The binder covers a patch on a DUF192 domain-containing protein from Acetobacteraceae, where a helix bearing charged side chains is flanked by loops with aromatic, aliphatic and polar residues. An 85-residue minibinder meets this surface mainly with its first two strands and its second helix.

Target sequence: MTAVLGGAATSVVPVQAQETITKAQAELPTSSLVIRTKDGQAHHFTVELAKTPREQEVGEMFRTSLPKDRGMLFLWPHPQVSDMWMRNTLVPLDIVFIDATNHVHAIVENAVPRSEAILSSQGEVANTLELAGGVTAELGIQVGDEVSGASLKR

Starting binder: MTKPEEYLEIAIKEGDSLEFQLKHGGPTLYADATPENRDEYLEDIKLTLSDFPSIKLFMVVNGKKVEFKSKEEFDELYKLYLKLK

Backbone model:
């Protein structure tokens, strides 16, 4: 006897993301930031400063482009594990985790647009920096490189 | 079965600085505001409520949580905190 659950449609409930953030935030105040690679070259960026919880939540969401010399610096109040995701993010990003001594702790290269997977620093960091996808590889930026800028804590 | 709630906690810290913790389905986010710049952070509550209508908001004093529903209510609770500290 074949047991048929006919007529009982298993409702496929799509994952309903409430539309709460629907557009990119306005450009945030910027600061200069420099990453010095092991070959001694200085790589300059103009980074937006994400300070408030909402600025940090929106991040680079819905941005349609990100120039290679631009980025967003997330300012954490204390060294902590930084978890990031690519929700609502339309362009690939390099995610650069920066430790309390202002050295690159870890890099996630070319984080996948729209992914809601959690990307973790897996160690305490003082800041997180989002750059255009692929730029860290292009410039030779590596774990251990020194980061400097007026917005970084000392 | 209880799922984690979405929340914004605002802890009053030494020197009357505010420590923010935002949890909404993904990474937990943290921020600090000094007494001098906190109004910018507190005005963001309105946008947070618009973005996350079901979010719970808490003021935290000495480890105790007090729920509030708007920036204006936070301001009232904060005035009470100042009278009683």
């Amino acid at each position: 006897m074949t047991a048929v659950l006919g007529g009982a449609a298993t409702s496929v409930v799509p994952v309903q993301a409430q539309e709460t953030i629907t557009k990119a935030q306005a450009e945030l105040p910027t600061s200069s930031l420099v990453i010095r690679t092991k070959d001694g070259q200085a790589h300059h960026f103009t980074v937006e400063l994400a300070k408030t919880p909402r600025e940090q939540e929106v991040g680079e969401m819905f941005r349609t482009s990100l120039p290679k010399d631009r980025g967003m610096l997330f300012l954490w109040p204390h060294p902590q594990v930084s978890d990031m995701w690519m929700r609502n993010t339309l362009v690939p990003l390099d995610i650069v985790f920066i430790d309390a001594t202002n050295h690159v702790h870890a890099i996630v290269e070319n984080a996948v647009p729209r992914s809601e997977a959690i990307l973790s620093s897996q160690g305490e960091v003082a800041n997180t920096l989002e750059l255009a996808g692929g730029v860290t590889a292009e410039l030779g930026i590596q774990v251990g490189d020194e980061v400097s800028g007026a917005s970084l804590k000392r | 079965m209880t799922k984690p709630e979405e929340y914004l906690e605002i802890a009053i810290k030494e020197g009357d600085s505010l420590e923010f913790q935002l949890k909404h389905g993904g990474p937990t986010l943290y921020a600090d505001a000094t007494p001098e710049n906190r109004d910018e952070y507190l005005e963001d509550i309105k946008l947070t409520l618009s973005d996350f209508p079901s979010i719970k908001l808490f003021m935290v004093v000495n480890g105790k949580k007090v729920e509030f529903k708007s920036k204006e209510e936070f301001d009232e609770l904060y005035k009470l905190y100042l009278k009683l500290k």

Every structure and every change in binding described here is computed from modelled interfaces, not measured. Each variant is built from, and compared with, the reference, meaning the best design so far. Substitutions are always in the binder.

What happens with Glu19Lys and Pro27Arg? Glu19, in the first strand, has no steady target contact, while Pro27, in the second, rests against target Asp83, Met84, Trp85 and Ile118.

Prediction: This variant is expected to be a much weaker binder, and it cannot be placed reliably on the target. A long, charged arginine may suit that largely nonpolar patch poorly, although the two substitutions cannot be separated.

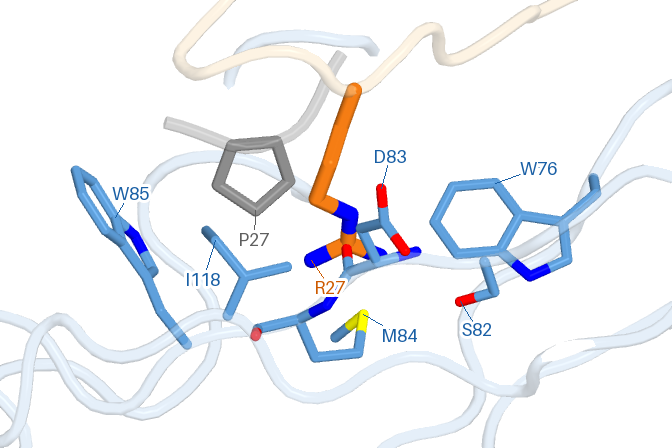
Pro27Arg laid onto the reference pose near target Asp83, Met84, Trp85 and Ile118, with the old side chain gray, the new one orange and target residues blue. These views use one predicted model apiece and draw its polar contacts as dashes; only those that persist from model to model count as bonds in the text.

How does Ala31Val fare on its own? This second-strand alanine sets its methyl group against target Thr52 and Pro53.

Prediction: A much weaker binder is expected, with no dependable bound arrangement. Valine is also nonpolar but branches close to the backbone, so a shortage of room is the likely cause.

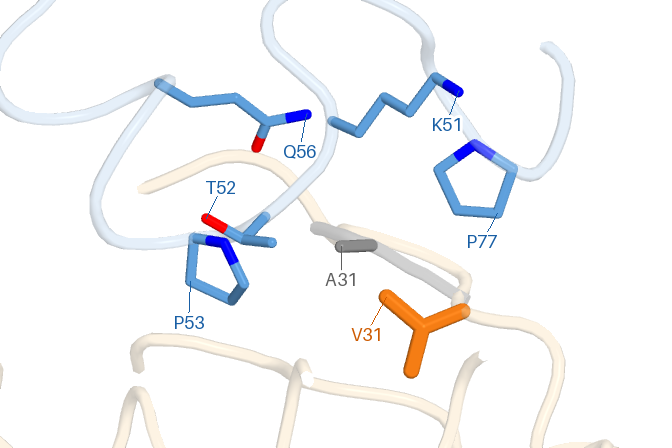
Ala31Val overlaid on the reference pose beside target Thr52, Pro53 and Gln56.

What follows from Asp32Gly with Asp51Glu? Asp32, in the second strand, touches target Pro77. Asp51, in the second helix, forms a salt bridge with target Arg54, makes a backbone hydrogen bond to Thr20 and contacts Ile21.

Prediction: The pair is expected to make a far weaker binder, and its docking is uncertain. Glycine may loosen the strand, while glutamate keeps the charge but could carry it out of position.

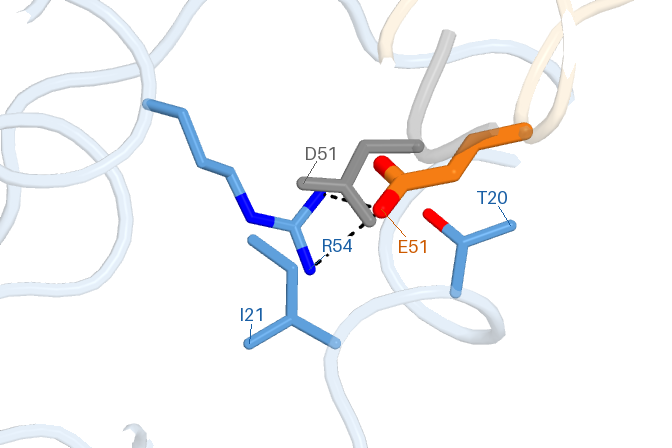
Asp51Glu with target Thr20, Ile21 and Arg54.

Suppose the substitutions are Ala31Asn and Asp51Asn. What comes of putting amides in place of the methyl beside target Thr52 and Pro53 and the carboxylate paired with target Arg54?

Prediction: Binding is expected to be much weaker, and no convincing complex emerges. Asparagine plausibly crowds position 31, and at 51 it lacks the charge needed for a salt bridge.

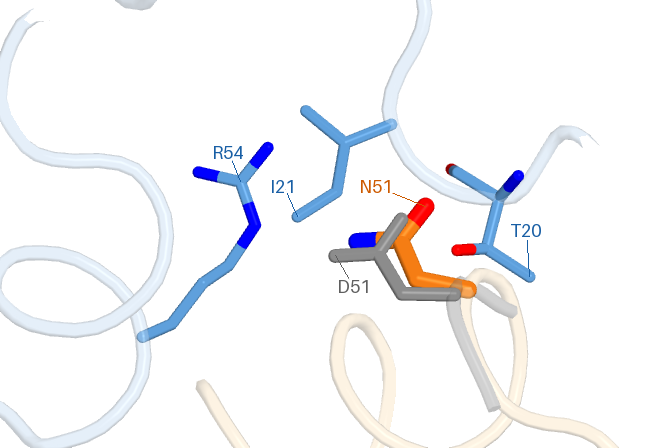
Asp51Asn on the reference pose, with target Thr20, Ile21 and Arg54.

What about Ala31Leu with Leu47Glu? Ala31 faces target Thr52 and Pro53, and Leu47, in the second helix, lies along target Arg54.

Prediction: The expectation is a far weaker binder, with no settled position on the target. Glutamate could in principle pair with the arginine, but any benefit may be outweighed by leucine's bulk at 31.

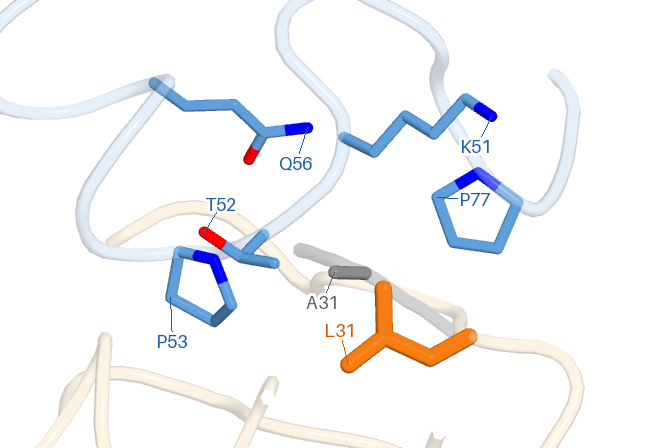
Ala31Leu superimposed on the reference pose near target Thr52, Pro53 and Gln56.

What does Gly25Asp do? This glycine sits in the loop between the first two strands and only grazes target Trp85.

Prediction: The variant is expected to be a weaker binder, and its contacts cannot be assigned with confidence. The lost contact seems too small to explain this. The turn may instead need backbone angles that glycine adopts more easily.

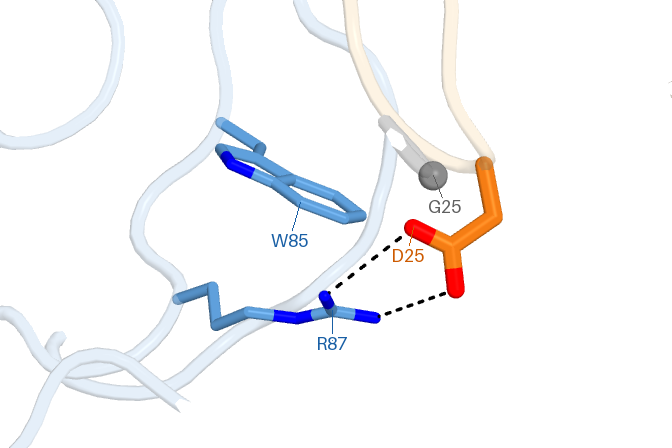
Gly25Asp near target Trp85 and Arg87.

How do Tyr41Asn and Asp51Gly, both in the second helix, affect binding? Tyr41 leans on target Lys51 and Thr52, while Asp51 engages target Thr20, Ile21 and Arg54.

Prediction: They are expected to give a much weaker binder, for which no trustworthy pose is found. Losing an aromatic surface and a salt bridge could account for this, and glycine also tends to destabilize helices.

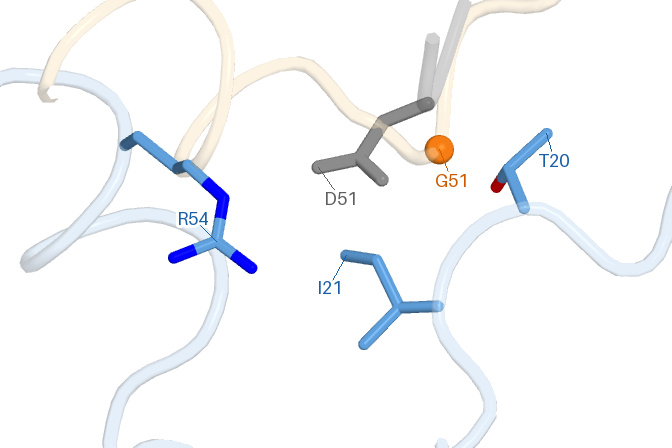
Asp51Gly laid onto the reference pose by target Thr20, Ile21 and Arg54.

What is the effect of Leu22Ile with Gly26Ala? Leu22, in the first strand, contacts target Pro53 and Glu57, and Gly26, in the following loop, brushes target Trp85.

Prediction: A far weaker binder is expected, and its placement is unresolved. Moving the side chain's branch point may spoil the fit at 22, or the added methyl may strain the turn.

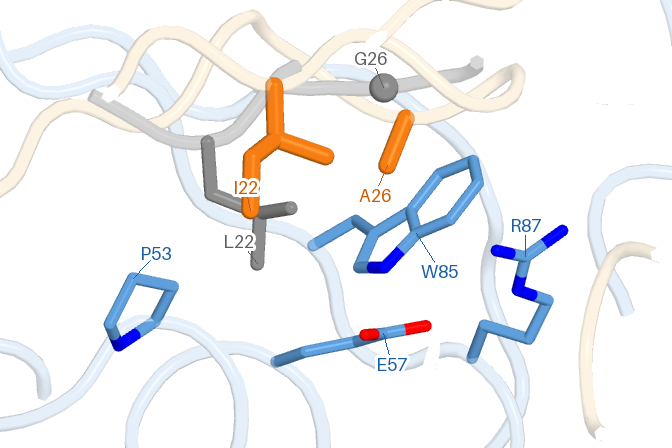
Leu22Ile and Gly26Ala with target Pro53, Glu57, Trp85 and Arg87.

What happens when Asp44Gln joins Asp51Thr? Asp44, in the second helix, hydrogen-bonds to target Thr52 and touches Arg54, the salt-bridge partner of binder Asp51.

Prediction: This design is expected to bind much more weakly, and it has no reliable interface. Both substitutions remove negative charge near the arginine, which suggests that the target favors acidic partners here.

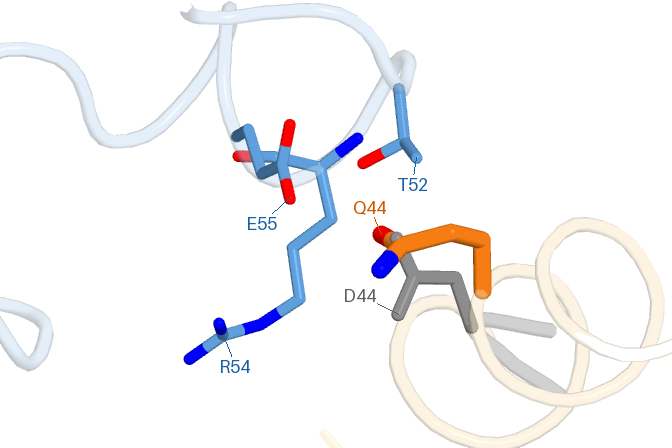
Asp44Gln on the reference pose beside target Thr52, Arg54 and Glu55.

How does Asp32Gly fare alongside Phe52Leu? Asp32 meets target Pro77, and Phe52, in the loop after the second helix, rests on target Ile21 and Glu57.

Prediction: The combination is expected to be a much weaker binder, with an uncertain binding mode. Leucine may not cover what the ring did, but Asp32Gly also appears in an earlier losing variant and could be responsible.

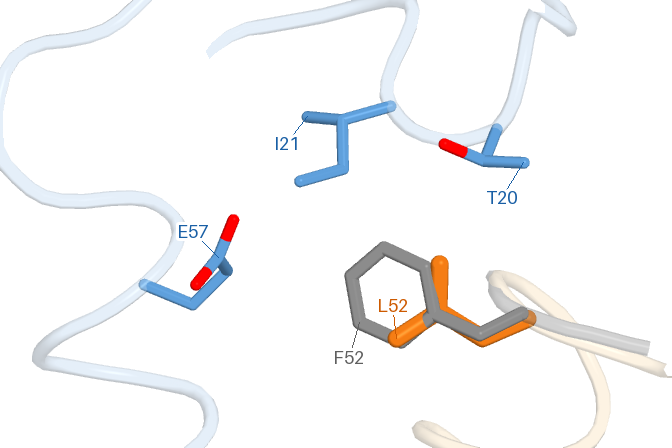
Phe52Leu overlaid on the reference pose near target Thr20, Ile21 and Glu57.

What do Phe20Tyr and Thr48Ser do together? Phe20, in the first strand, touches target Pro53, and Thr48, in the second helix, just reaches target Arg54.

Prediction: Much weaker binding is expected. With no credible pose to inspect, the cause stays open: the new hydroxyl at 20 may be costly to bury, or the methyl lost at 48 may support local packing.

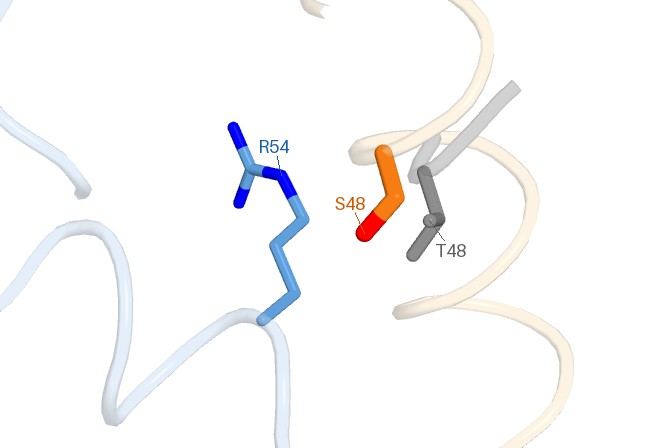
Thr48Ser on the reference pose next to target Arg54.

What comes of Glu19Tyr with Ala31Ser? Binder Glu19 has no lasting partner on the target, whereas Ala31 sits against target Thr52 and Pro53.

Prediction: This variant is expected to be a far weaker binder and fails to dock convincingly, so the starting design is still the reference. Even a hydroxyl may be too much at 31, though the tyrosine could also contribute.

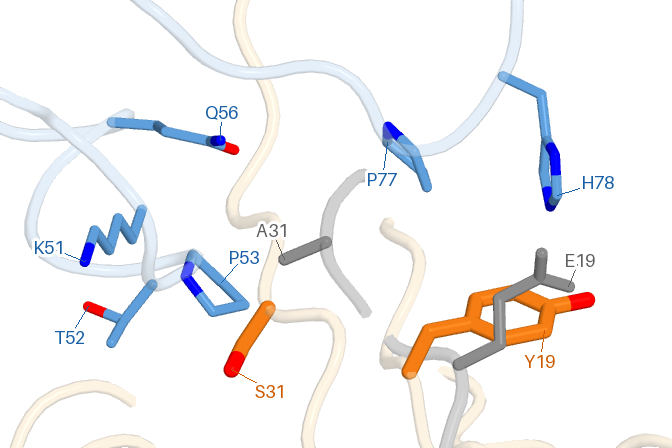
Ala31Ser and Glu19Tyr laid onto the reference pose, with target Thr52, Pro53, Pro77 and His78.

How do Pro27Phe and Leu47Gln change things? Pro27 contacts target Asp83, Met84, Trp85 and Ile118, and Leu47 lies against target Arg54.

Prediction: The variant is expected to be a stronger binder and becomes the reference, carrying both substitutions forward. Phe27 settles against target Trp85, and Gln47 keeps the contact with Arg54. That arginine gains a salt bridge from binder Asp44, while binder Asp51 packs against it and lets go of target Thr20 and Ile21. Binder Leu29 trades target Trp76 for Pro53. Aromatic packing and better pairing around the arginine are both plausible reasons, so neither substitution can take sole credit.

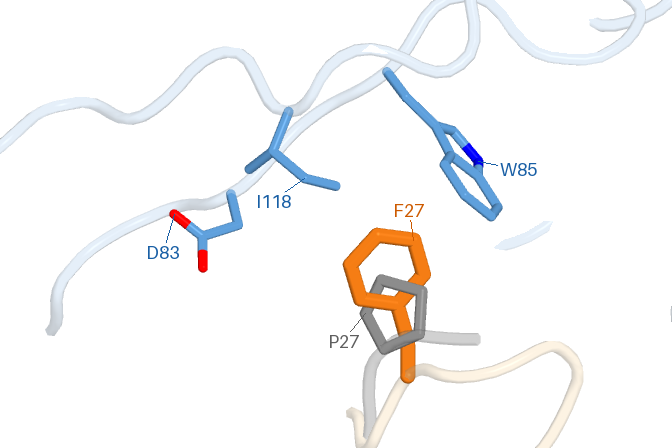
Pro27Phe near target Asp83, Trp85 and Ile118, with the old binder laid onto the new pose.

What follows from Tyr41Leu and Glu43Lys in the second helix? Tyr41 rests against target Lys51 and Thr52, and Glu43 makes no consistent contact.

Prediction: A much weaker binder is expected, without a well-defined complex. Leucine, like asparagine earlier, may be a poor stand-in for the ring, although the charge reversal at 43 could also matter.

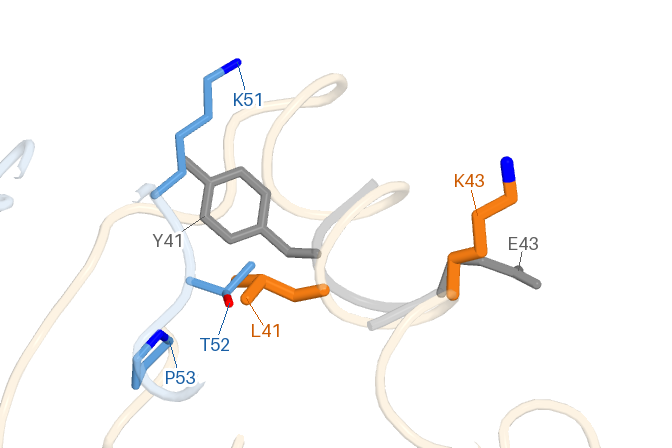
Tyr41Leu and Glu43Lys on the reference pose beside target Lys51, Thr52 and Pro53.

What about Tyr30His with Ala31Met, neighbors in the second strand? In the reference, Tyr30 lightly touches target Pro53, Gln56 and Pro77, while Ala31 sits on target Pro53.

Prediction: The result is expected to be a far weaker binder, and its position on the target is unclear. Crowding by methionine would fit every other replacement of Ala31, but the histidine's share is unknown.

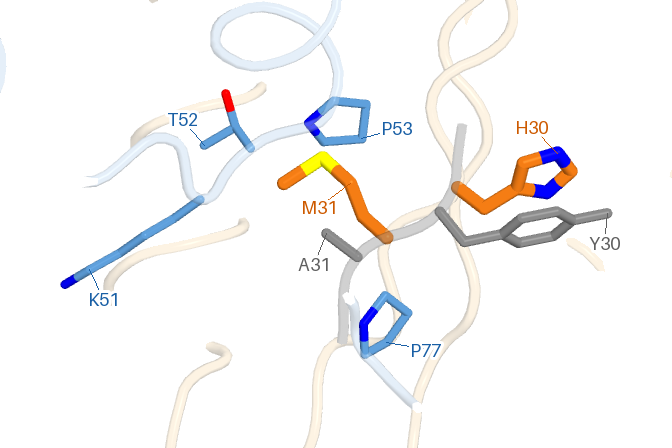
Tyr30His and Ala31Met overlaid on the reference pose near target Thr52, Pro53 and Pro77.

What does Asp16Leu do? Asp16 lies in a binder loop and has no steady contact with the target.

Prediction: A stronger binder is expected, and Leu16 joins the reference. The leucine makes no steady contact either, but the pose shifts. Binder Phe27 gains target Asp83, binder Leu29 regains target Trp76, and binder Tyr30 reaches target Gln80. Binder Phe20 and Leu29 leave target Pro53, and binder Glu40 loses a salt bridge to target Lys51. The effect appears indirect, perhaps through the binder's own fold, and the contacts do not explain its origin.

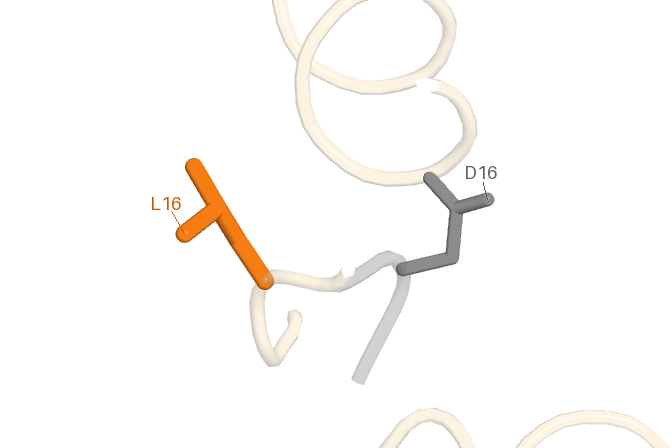
Asp16Leu with the old binder laid onto the new pose and no target residue close enough to draw.

How does Leu29Ala with Val60Ile fare? Leu29, in the second strand, contacts target Gln56, Glu57 and Trp76, while Val60, in the third, has no regular target partner.

Prediction: This variant is expected to be a stronger binder, and both substitutions pass into the reference. Ala29 keeps target Gln56 and Glu57, and Ile60 still lacks a steady contact. Binder Phe27 gives up target Asp83 and now reaches Gln56, Phe74 and Trp76. Trimming residue 29 probably makes room for that ring among the target's aromatics, though a contribution from Ile60 cannot be excluded.

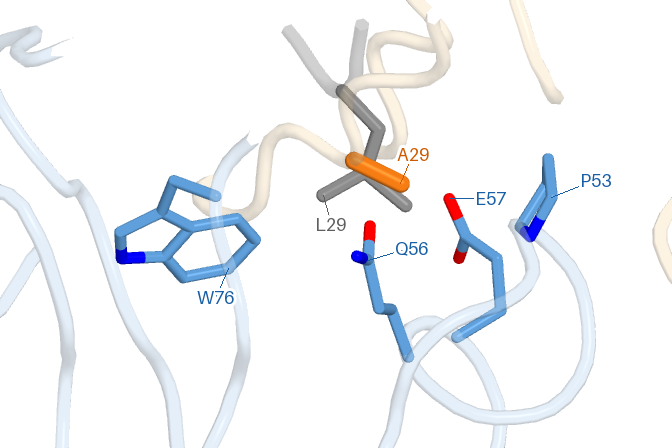
Leu29Ala with target Pro53, Gln56, Glu57 and Trp76.

What is the effect of Phe52Met alone? The binder's ring now lies against target Glu19, Ile21, Glu57 and Val58.

Prediction: The methionine variant is expected to be a weaker binder. Met52 retains target Ile21 and Glu57 but loses Glu19 and Val58. Binder Thr48 loses its hydrogen bond to the backbone of target Arg54 and its contact with Glu57, and the binder's own Pro53 parts from target Gln18. A broad, rigid ring seems to seat this region better than a flexible chain does.

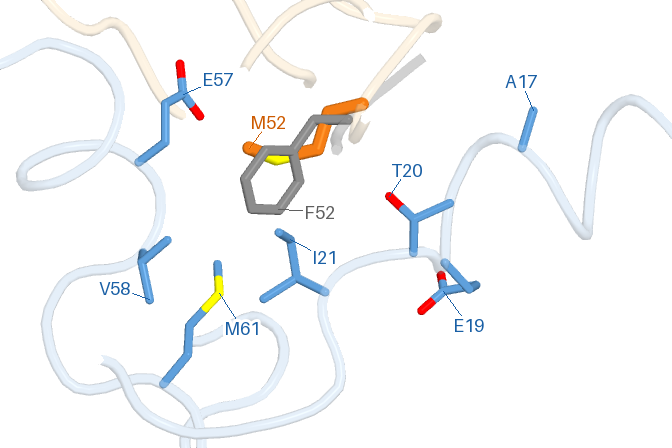
Phe52Met among target Glu19, Ile21, Glu57 and Val58.

What happens with His24Arg and Phe52His? His24, in the first strand, hydrogen-bonds to target Glu57 and touches Trp85, while Phe52 spans target Glu19, Ile21, Glu57 and Val58.

Prediction: Binding is expected to be far weaker, with no dependable pose, and the reference stands. Arginine may be too long to reproduce the hydrogen bond at 24, and histidine may be too small and polar at 52.

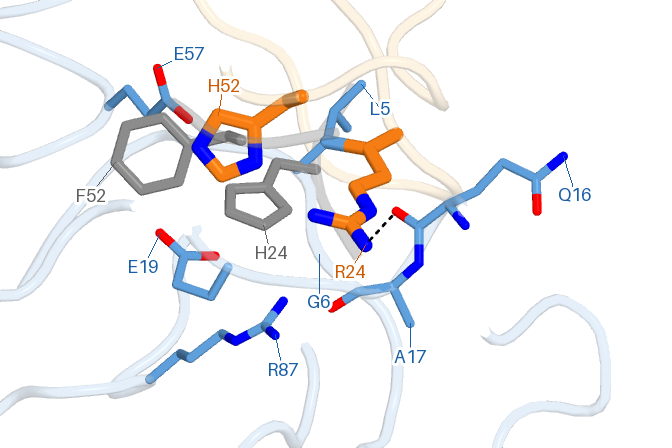
Phe52His and His24Arg with target Gln16, Ala17, Glu19, Glu57 and Arg87.

The best design overall carries Asp16Leu, Pro27Phe, Leu29Ala, Leu47Gln and Val60Ile. Its interface is modelled with confidence, and it is expected to be a much stronger binder than the starting design.

Final binder: MTKPEEYLEIAIKEGLSLEFQLKHGGFTAYADATPENRDEYLEDIKQTLSDFPSIKLFMIVNGKKVEFKSKEEFDELYKLYLKLK

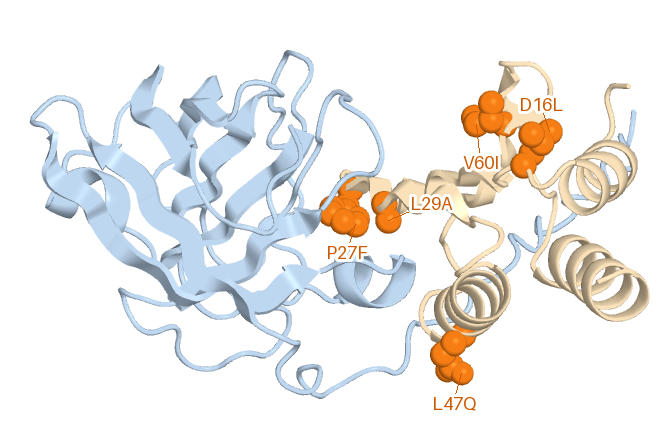
The whole final complex, with the target pale blue, the binder pale orange and side chains that differ from the start as orange spheres.

Against this target, the predictions favor two phenylalanine anchors. One, at binder position 27, lies among target Phe74, Trp76, Met84 and Trp85, apparently helped by a small neighbor at 29. The other, at 52, covers target Ile21 and Val58. They also favor keeping the polar network around the target helix: binder Asp44 hydrogen-bonds to target Thr52, binder Asp44 and Thr48 hydrogen-bond to the backbone of target Arg54, binder Asp51 pairs with that arginine's charge, and binder His24 hydrogen-bonds to target Glu57. Binder Tyr30 and Asp32 hold the target loop around Pro77, while binder Leu22 and Tyr41 rest on target Pro53 and Thr52, respectively. Away from the interface, leucine is preferred to aspartate at binder position 16.

The predictions argue against enlarging binder Ala31, replacing the turn glycines, removing the rings at 41 and 52, or altering the aspartates that face target Arg54. The clearest evidence comes from Ala31Val, Gly25Asp and Phe52Met, each tried alone. The other cautions rest on paired substitutions and are less certain.